A leucine in a helix near the target's C terminus sat at the meeting point of the antibody's two chains, with an aromatic ring from each against it. The target was large ribosomal subunit protein uL29 from the Microgenomates group, and the binder was an antibody Fv. All structures and binding changes here were computed, not measured.

Target sequence: MKKKAKQQIMQKKAKELETLIEKKREEVARMQLKTSEEKNKNIVRNLKHEIALMLTVLREQQILEEAAGGGTHE

Starting design: VH: QVQLQESGPGLVKPSQTLSLTCSFSGFSLSQKDFGEGWIRQPSGKGLEWLAHIDSKGSAEYNPSLKSRLTISKDTSKNQVSLKITSVTAADTAVYFCARIFMHSIIVIDWGQGTLVTVSS VL: DIQMTQSTSSLSASVGDRVTITCRASQDIDNRLSWYQQKPGKAVKLLIYYASVLYSGVPSRFSGSGSGTDYTLTISSLQQEDFATYFCLQSEYYPLTFGQGTKLEIK

The two are predicted to dock like this:
């Protein structure tokens, strides 16, 4: 994954990350229903890597929100 | 509420060892996402990172202090300590303890600081 | 060691002004930059992390921008409580290094 794409993910807010994760999970599911072509395996691997990064950033934001005193912020 | 409180000697003579303790409340030092550290500010100068220690006891030190630093933590007392050996006037500063988000090294909470003066 | 430079050590402004404070790194720090507010006798407060992400509980008039070596903290409409010293911190490389600070004073 390119450095700029990683930086953009790290700067996104939690709600936006949740939306993007869901969209990419749907794309992975759609790609896995296709025939097992070599091109599709590379695309699925890259999508799964992006999802893993987004989930990591989302978890970090949750931890930082809790550290700031919490879940009462809307 | 997380509270961080530094405790130190106020005045230390040159060549002696400076010992600082930071007491944490509202937060356990065993939490794996966080570590604790020390930052100082000499009078009229900028902030200088000294050391930090993670939840497993692994430490990082500022190499400019030539290994004069030792950071340690006592999870049963919820305290983090810093020792600086062979102090000189250059070690006169306000010393801050800190809580650090270790996944990306972000200093998230600071104490109010304690002044330590090194003087004959 | 990465040198962080805040070219302005003191800045005068009035309540309501838009203020910018800059920080330059001696090499690319990959947006691993945080902004802090320091007032005498008070605990230092985190404002911004990852160059542009507002820490929870910090007023929305604070914002951060920049990339690579050049970073900016902006206060969109200065309030009385915003008169303080502001520091940047890079955390991409050990040792962690701070800018020397910019003192924001009442005009």
């Amino acid at each position: 994954m390119k450095k700029k794409a990683k930086q953009q993910i790290m700067q996104k807010k939690a709600k936006e990350l949740e939306t993007l994760i869901e969209k990419k999970r749907e794309e992975v599911a759609r790609m896995q229903l296709k025939t097992s072509e070599e091109k599709n395996k590379n695309i699925v691997r890259n999508l799964k890597h992006e999802i893993a990064l987004m989930l990591t950033v989302l978890r970090e934001q949750q931890i930082l929100e809790e550290a700031a005193g919490g879940g009462t912020h809307e | 509420q997380v509270q961080l409180q530094e405790s130190g000697p106020g005045l230390v003579k040159p060549s002696q060892t400076l010992s600082l303790t930071c007491s944490f409340s509202g937060f356990s030092l065993s939490q794996k996402d966080f570590g604790e550290g020390w930052i100082r500010q000499p009078s009229g100068k900028g902030l200088e990172w000294l050391a930090h220690i993670d939840s497993k006891g692994s430490a990082e030190y500022n190499p400019s202090l030539k290994s004069r630093l030792t950071i340690s933590k006592d999870t049963s007392k919820n305290q983090v300590s810093l020792k600086i050996t062979s102090v000189t006037a250059a070690d006169t500063a306000v010393y801050f303890c800190a809580r650090i988000f270790m996944h990306s090294i972000i200093v998230i909470d600071w104490g109010q600081g304690t002044l330590v003066t090194v003087s004959s | 060691d990465i040198q962080m430079t805040q070219s302005t050590s003191s800045l005068s402004a009035s309540v309501g002004d838009r203020v910018t404070i800059t920080c330059r790194a001696s090499q690319d720090i990959d947006n691993r930059l945080s902004w802090y507010q320091q007032k005498p006798g008070k605990a230092v407060k985190l404002l911004i992390y990852y160059a542009s992400v507002l820490y929870s509980g910090v007023p929305s008039r604070f914002s951060g921008s920049g990339s690579g070596t050049d970073y900016t903290l902006t206060i969109s409409s200065l309030q009385q409580e915003d008169f303080a010293t502001y520091f940047c911190l890079q955390s991409e490389y050990y040792p962690l290094t701070f800018g020397q600070g910019t003192k924001l004073e009442i005009k």

Binder residues carry H: or L: for the heavy or light chain, numbered sequentially along each chain rather than by an antibody scheme. Target residues have no prefix. The site had two parts: a C-terminal helical face running from E60 through I63 and that leucine, L64, to A67 and A68, and an N-terminal stretch presenting K3, Q7, M10 and Q11. The heavy chain sat on the first, while the light chain reached both.

When H:R99L/L:D28Q was introduced into the starting design, predicted binding declined. H:R99, in CDR-H3, had hydrogen bonded to the backbone of A67, and L:D28, in CDR-L1, had formed a salt bridge with K3. Leucine's side chain cannot donate that bond, and glutamine lacks the charge. The variant could not be placed reliably, and either substitution might have been responsible.

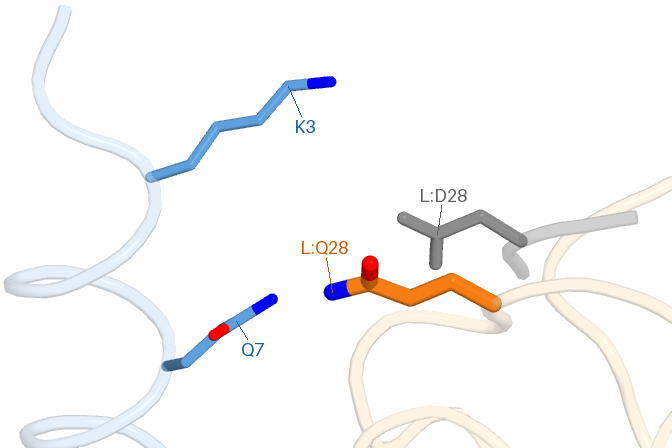
L:D28Q beside K3 and Q7, with the old side chain gray, the new one orange and target residues blue. Each close-up shows one of several predicted models, with close polar atoms joined by dashes; only those that persist from model to model count as bonds in the text.

H:D33M, in CDR-H1, was predicted to bind less well than the running best, still the starting design. The aspartate had rested against I63. Methionine might seem the more natural partner for an isoleucine, but no dependable pose emerged, and the contacts did not explain the loss.

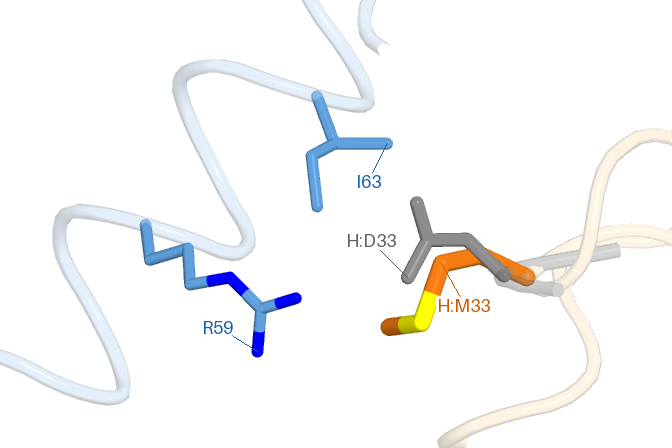
H:D33M with target residues R59 and I63.

H:F101M weakened predicted binding. This CDR-H3 phenylalanine had spanned E60, I63 and L64, and the methionine variant's placement was uncertain. Since methionine is also hydrophobic, I inferred that the ring's broad, rigid shape mattered too.

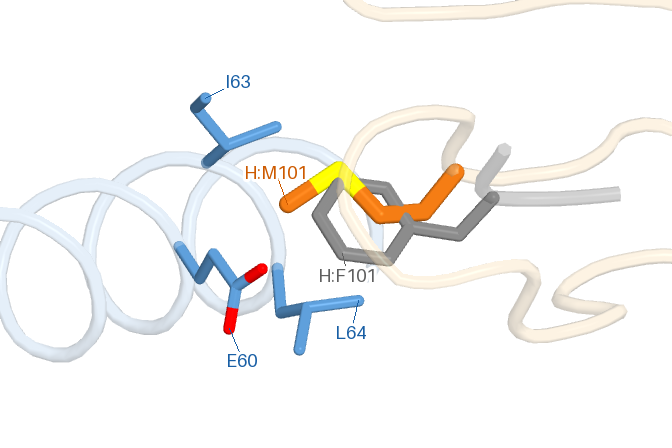
H:F101M with target residues E60, I63 and L64.

The next trial modeled H:H103E, which appeared to impair binding. The CDR-H3 histidine had lain against E60, and glutamate put a second negative charge there. The pose shifted, plausibly through repulsion. H:R99 gained packing on A67 and L:V53 moved from Q11 to M10, but the hydrogen bonds from L:D30 to Q7 and from the L:Y50 backbone to Q11 were lost.

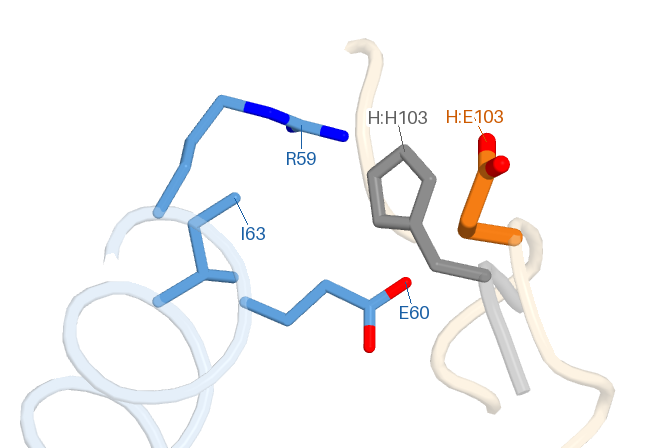
H:H103E with target residues R59, E60 and I63.

With H:F101H, predicted affinity fell sharply. No trustworthy pose replaced the phenylalanine's contacts with E60, I63 and L64. Histidine keeps a flat ring but is smaller and more polar. As it fared worse than methionine, the position seemed to need hydrophobicity first, with size or shape adding to it.

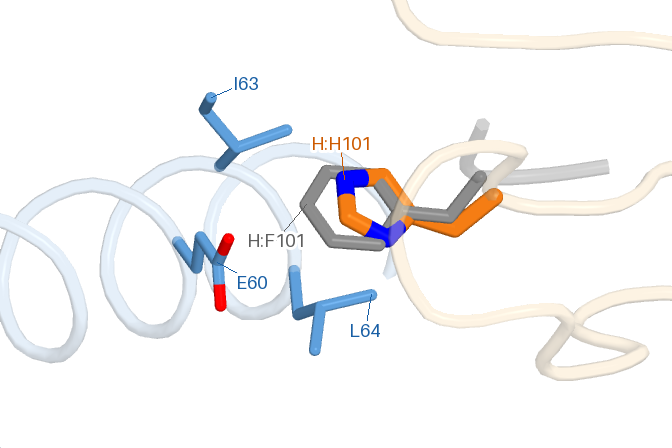
H:F101H with target residues E60, I63 and L64.

H:S58N/H:I108L seemed to help binding a great deal in the prediction, and became the running best. Position H:58, in CDR-H2, made no lasting target contact with either side chain. In CDR-H3, H:I108 had only grazed L64 and A67, whereas leucine packed against L64. L:D30 meanwhile lost its packing on K3. Moving the side-chain branch one carbon outward may have improved the hydrophobic fit, but neither substitution was tested alone, so the gain belonged to the pair.

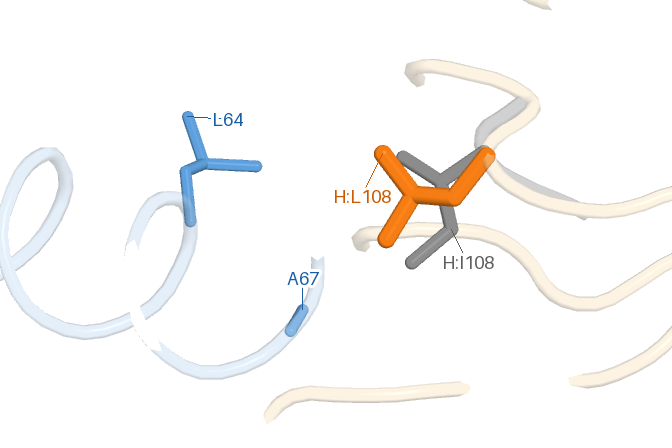
H:I108L with target residues L64 and A67.

Introducing L:Y50Q/L:V53A into this new running best brought a steep decline in computed binding. Both positions lay in CDR-L2. L:Y50 had packed on M10 and hydrogen bonded to Q11 through its backbone, while L:V53 had leaned on Q11 and K13. Neither smaller replacement kept a steady contact. Three neighboring hydrogen bonds also went: L:Y49 to Q61, the L:L54 backbone to K13, and L:Y55 to the A68 backbone. One or both original side chains probably helped seat the whole loop.

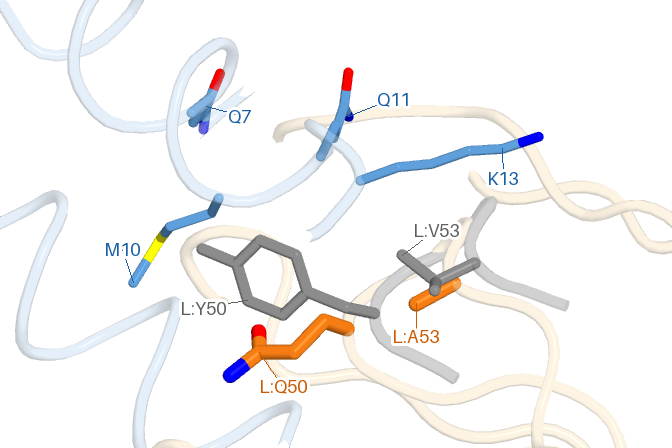
L:Y50Q/L:V53A with target residues Q7, M10, Q11 and K13.

H:K32S was predicted to bind about as well as the running best. Neither lysine nor serine at this CDR-H1 position engaged the target consistently, so there was apparently little to lose. The lysine stayed.

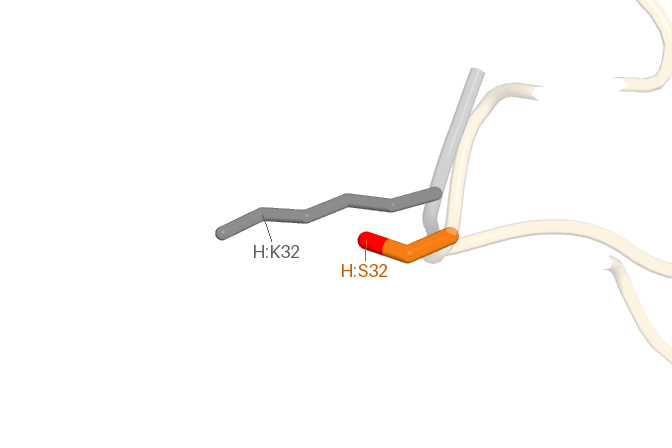
H:K32S, with no target residue near enough to draw.

H:Q31N left predicted binding essentially unchanged. It shortened an amide side chain in the same loop by one carbon, with no stable target contact before or after, and was not carried forward.

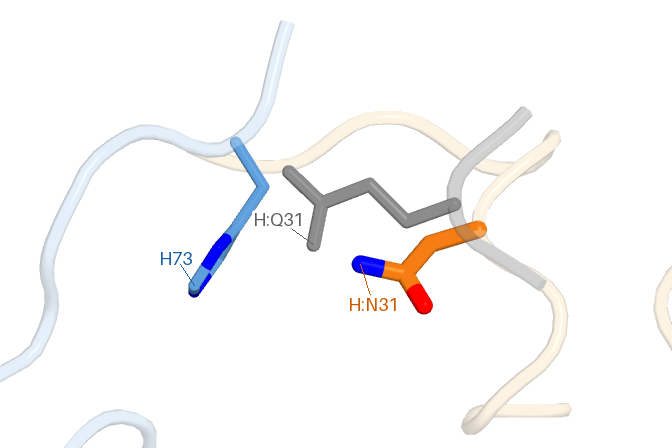
H:Q31N with target residue H73.

In the model, L:Y50K appeared to impair binding severely. The lysine formed a salt bridge with E60, but gave up the tyrosine's contacts with M10 and Q11. H:H103 came off E60, and the hydrogen bonds from L:S52 to Q11 and L:Y55 to the A68 backbone disappeared. A new ion pair evidently did not make up for all this. Consistent with the earlier glutamine variant, the position seemed to suit a ring lying against methionine.

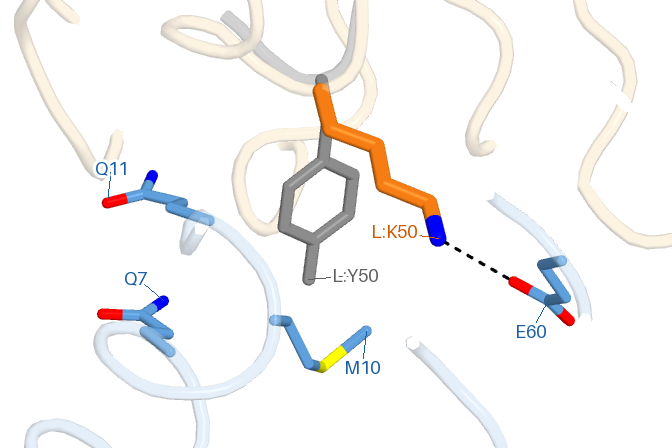
L:Y50K with target residues Q7, M10, Q11 and E60.

On substituting H:L108Y, expected affinity dropped markedly. Leucine had packed on L64, and the tyrosine variant yielded no convincing pose. My reading was that this space took an aliphatic side chain, leucine or the original isoleucine, more readily than a bulky ring tipped with a hydroxyl.

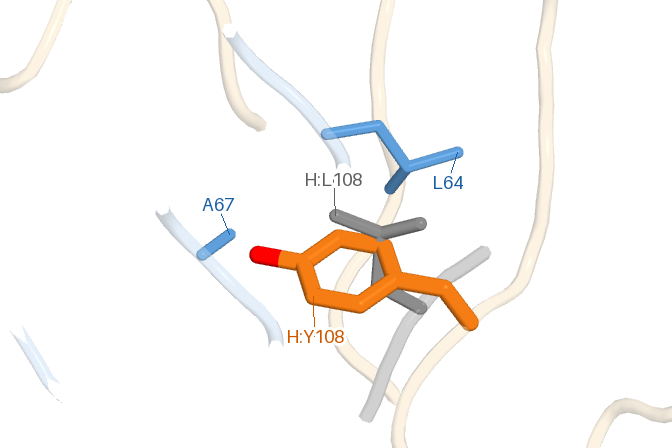
H:L108Y with target residues L64 and A67.

H:F34K seemed, by the prediction, to hurt binding badly. The CDR-H1 phenylalanine had covered I63 and A67, and with lysine the complex could not be modeled with confidence. Those nonpolar side chains offer nothing to compensate a charge, which probably accounted for the loss.

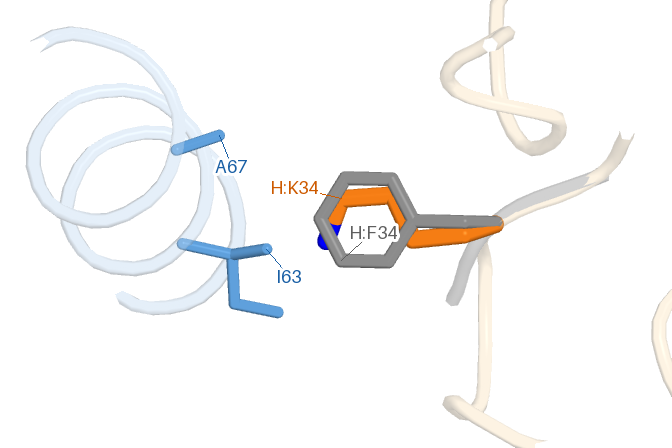
H:F34K, with the variant laid onto the earlier design's pose, beside I63 and A67.

When L:N31Q went into the running best, modeled binding declined. The CDR-L1 asparagine had just brushed Q7 and Q11. The longer glutamine packed on Q7 and hydrogen bonded to Q11, so the contacts alone did not explain the result. An exposed hydrogen bond may gain little when both partners must give up water to form it.

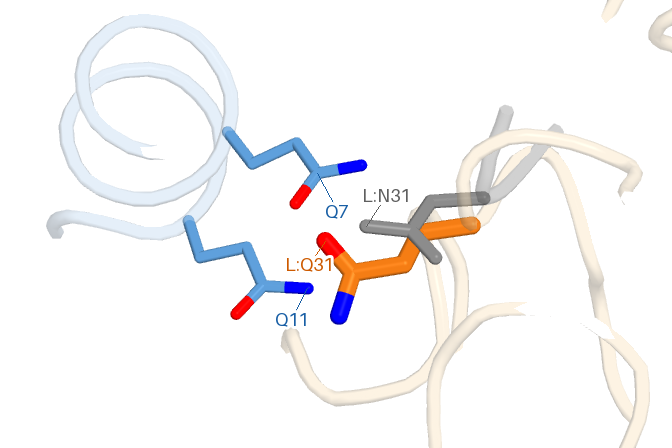
L:N31Q with target residues Q7 and Q11.

L:N31I was predicted to bind better than the running best, and took its place. Isoleucine packed against both Q7 and Q11, and L:D30 regained its packing on K3. Glutamines have nonpolar methylene groups below their amide tips. Comparing the three side chains tried here, I inferred that covering those groups with a compact hydrophobe was worth more than offering another amide.

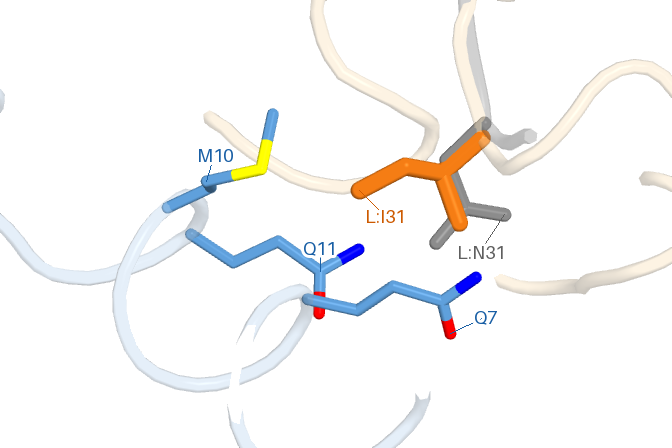
L:N31I with target residues Q7, M10 and Q11.

L:Y49S/L:Y55W weakened computed binding. The framework residue L:Y49 had hydrogen bonded to Q61 and packed on L64, and serine held neither contact. In CDR-L2, tryptophan kept the packing of L:Y55 on A68 and added L64, while H:R99 lost its bond to the A67 backbone. The larger ring may not have repaid those losses, though the two substitutions could not be judged separately.

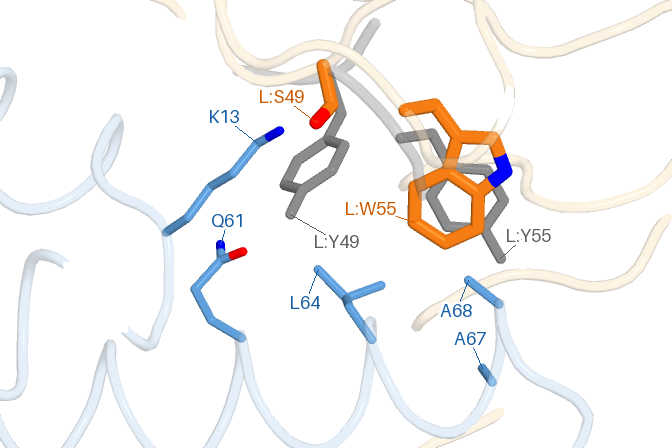
L:Y49S/L:Y55W with target residues K13, Q61, L64, A67 and A68.

L:A51S seemed to make little difference to predicted binding. Alanine and serine at this CDR-L2 position both merely skimmed Q11, and the added hydroxyl found no evident partner on the target. The alanine was retained.

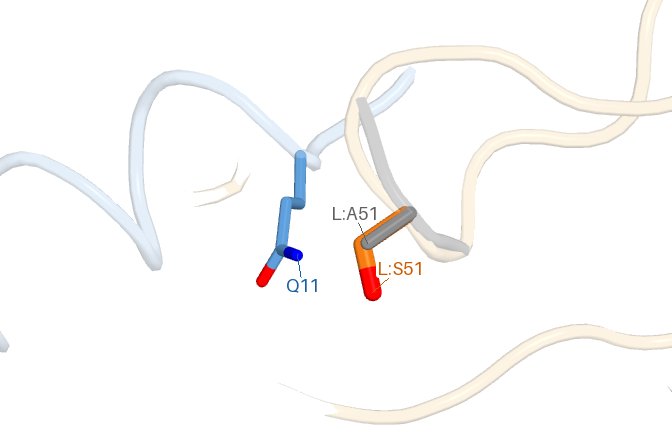
L:A51S with target residue Q11.

The best design overall therefore carried H:S58N/H:I108L/L:N31I. It was predicted to bind far better than the start, with a confidently modeled interface.

Final design: VH: QVQLQESGPGLVKPSQTLSLTCSFSGFSLSQKDFGEGWIRQPSGKGLEWLAHIDSKGNAEYNPSLKSRLTISKDTSKNQVSLKITSVTAADTAVYFCARIFMHSIIVLDWGQGTLVTVSS VL: DIQMTQSTSSLSASVGDRVTITCRASQDIDIRLSWYQQKPGKAVKLLIYYASVLYSGVPSRFSGSGSGTDYTLTISSLQQEDFATYFCLQSEYYPLTFGQGTKLEIK

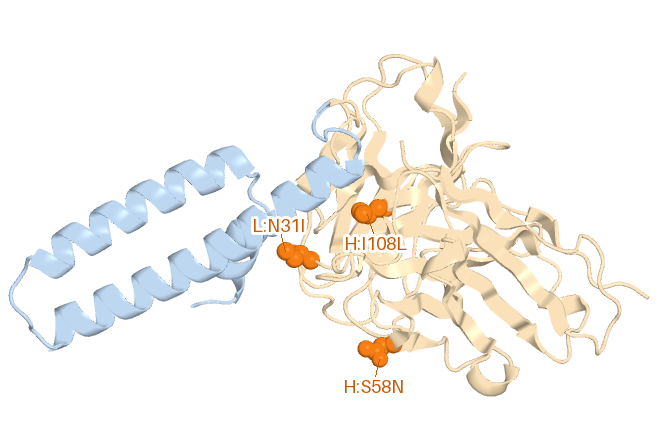
The whole final complex, with the target pale blue, the binder pale orange and side chains that differ from the start as orange spheres.

On the C-terminal helix, the predictions favored hydrophobic cover of the right size: phenylalanine at H:34 and H:101 over I63, A67 and L64, and leucine at H:108 against L64, although that leucine arrived together with H:N58. On the N-terminal stretch, they favored tyrosine at L:50 against M10 and isoleucine at L:31 across Q7 and Q11. They also supported keeping H:D33 and H:H103 and, on evidence from paired substitutions only, H:R99, L:D28, L:Y49, L:V53 and L:Y55. The conservative changes at H:31 and L:51, and serine at H:32, mattered little. The predictions argued against an acid beside E60, charged or polar replacements for the packing rings, a bulky aromatic at H:108, and trading established packing for a single salt bridge.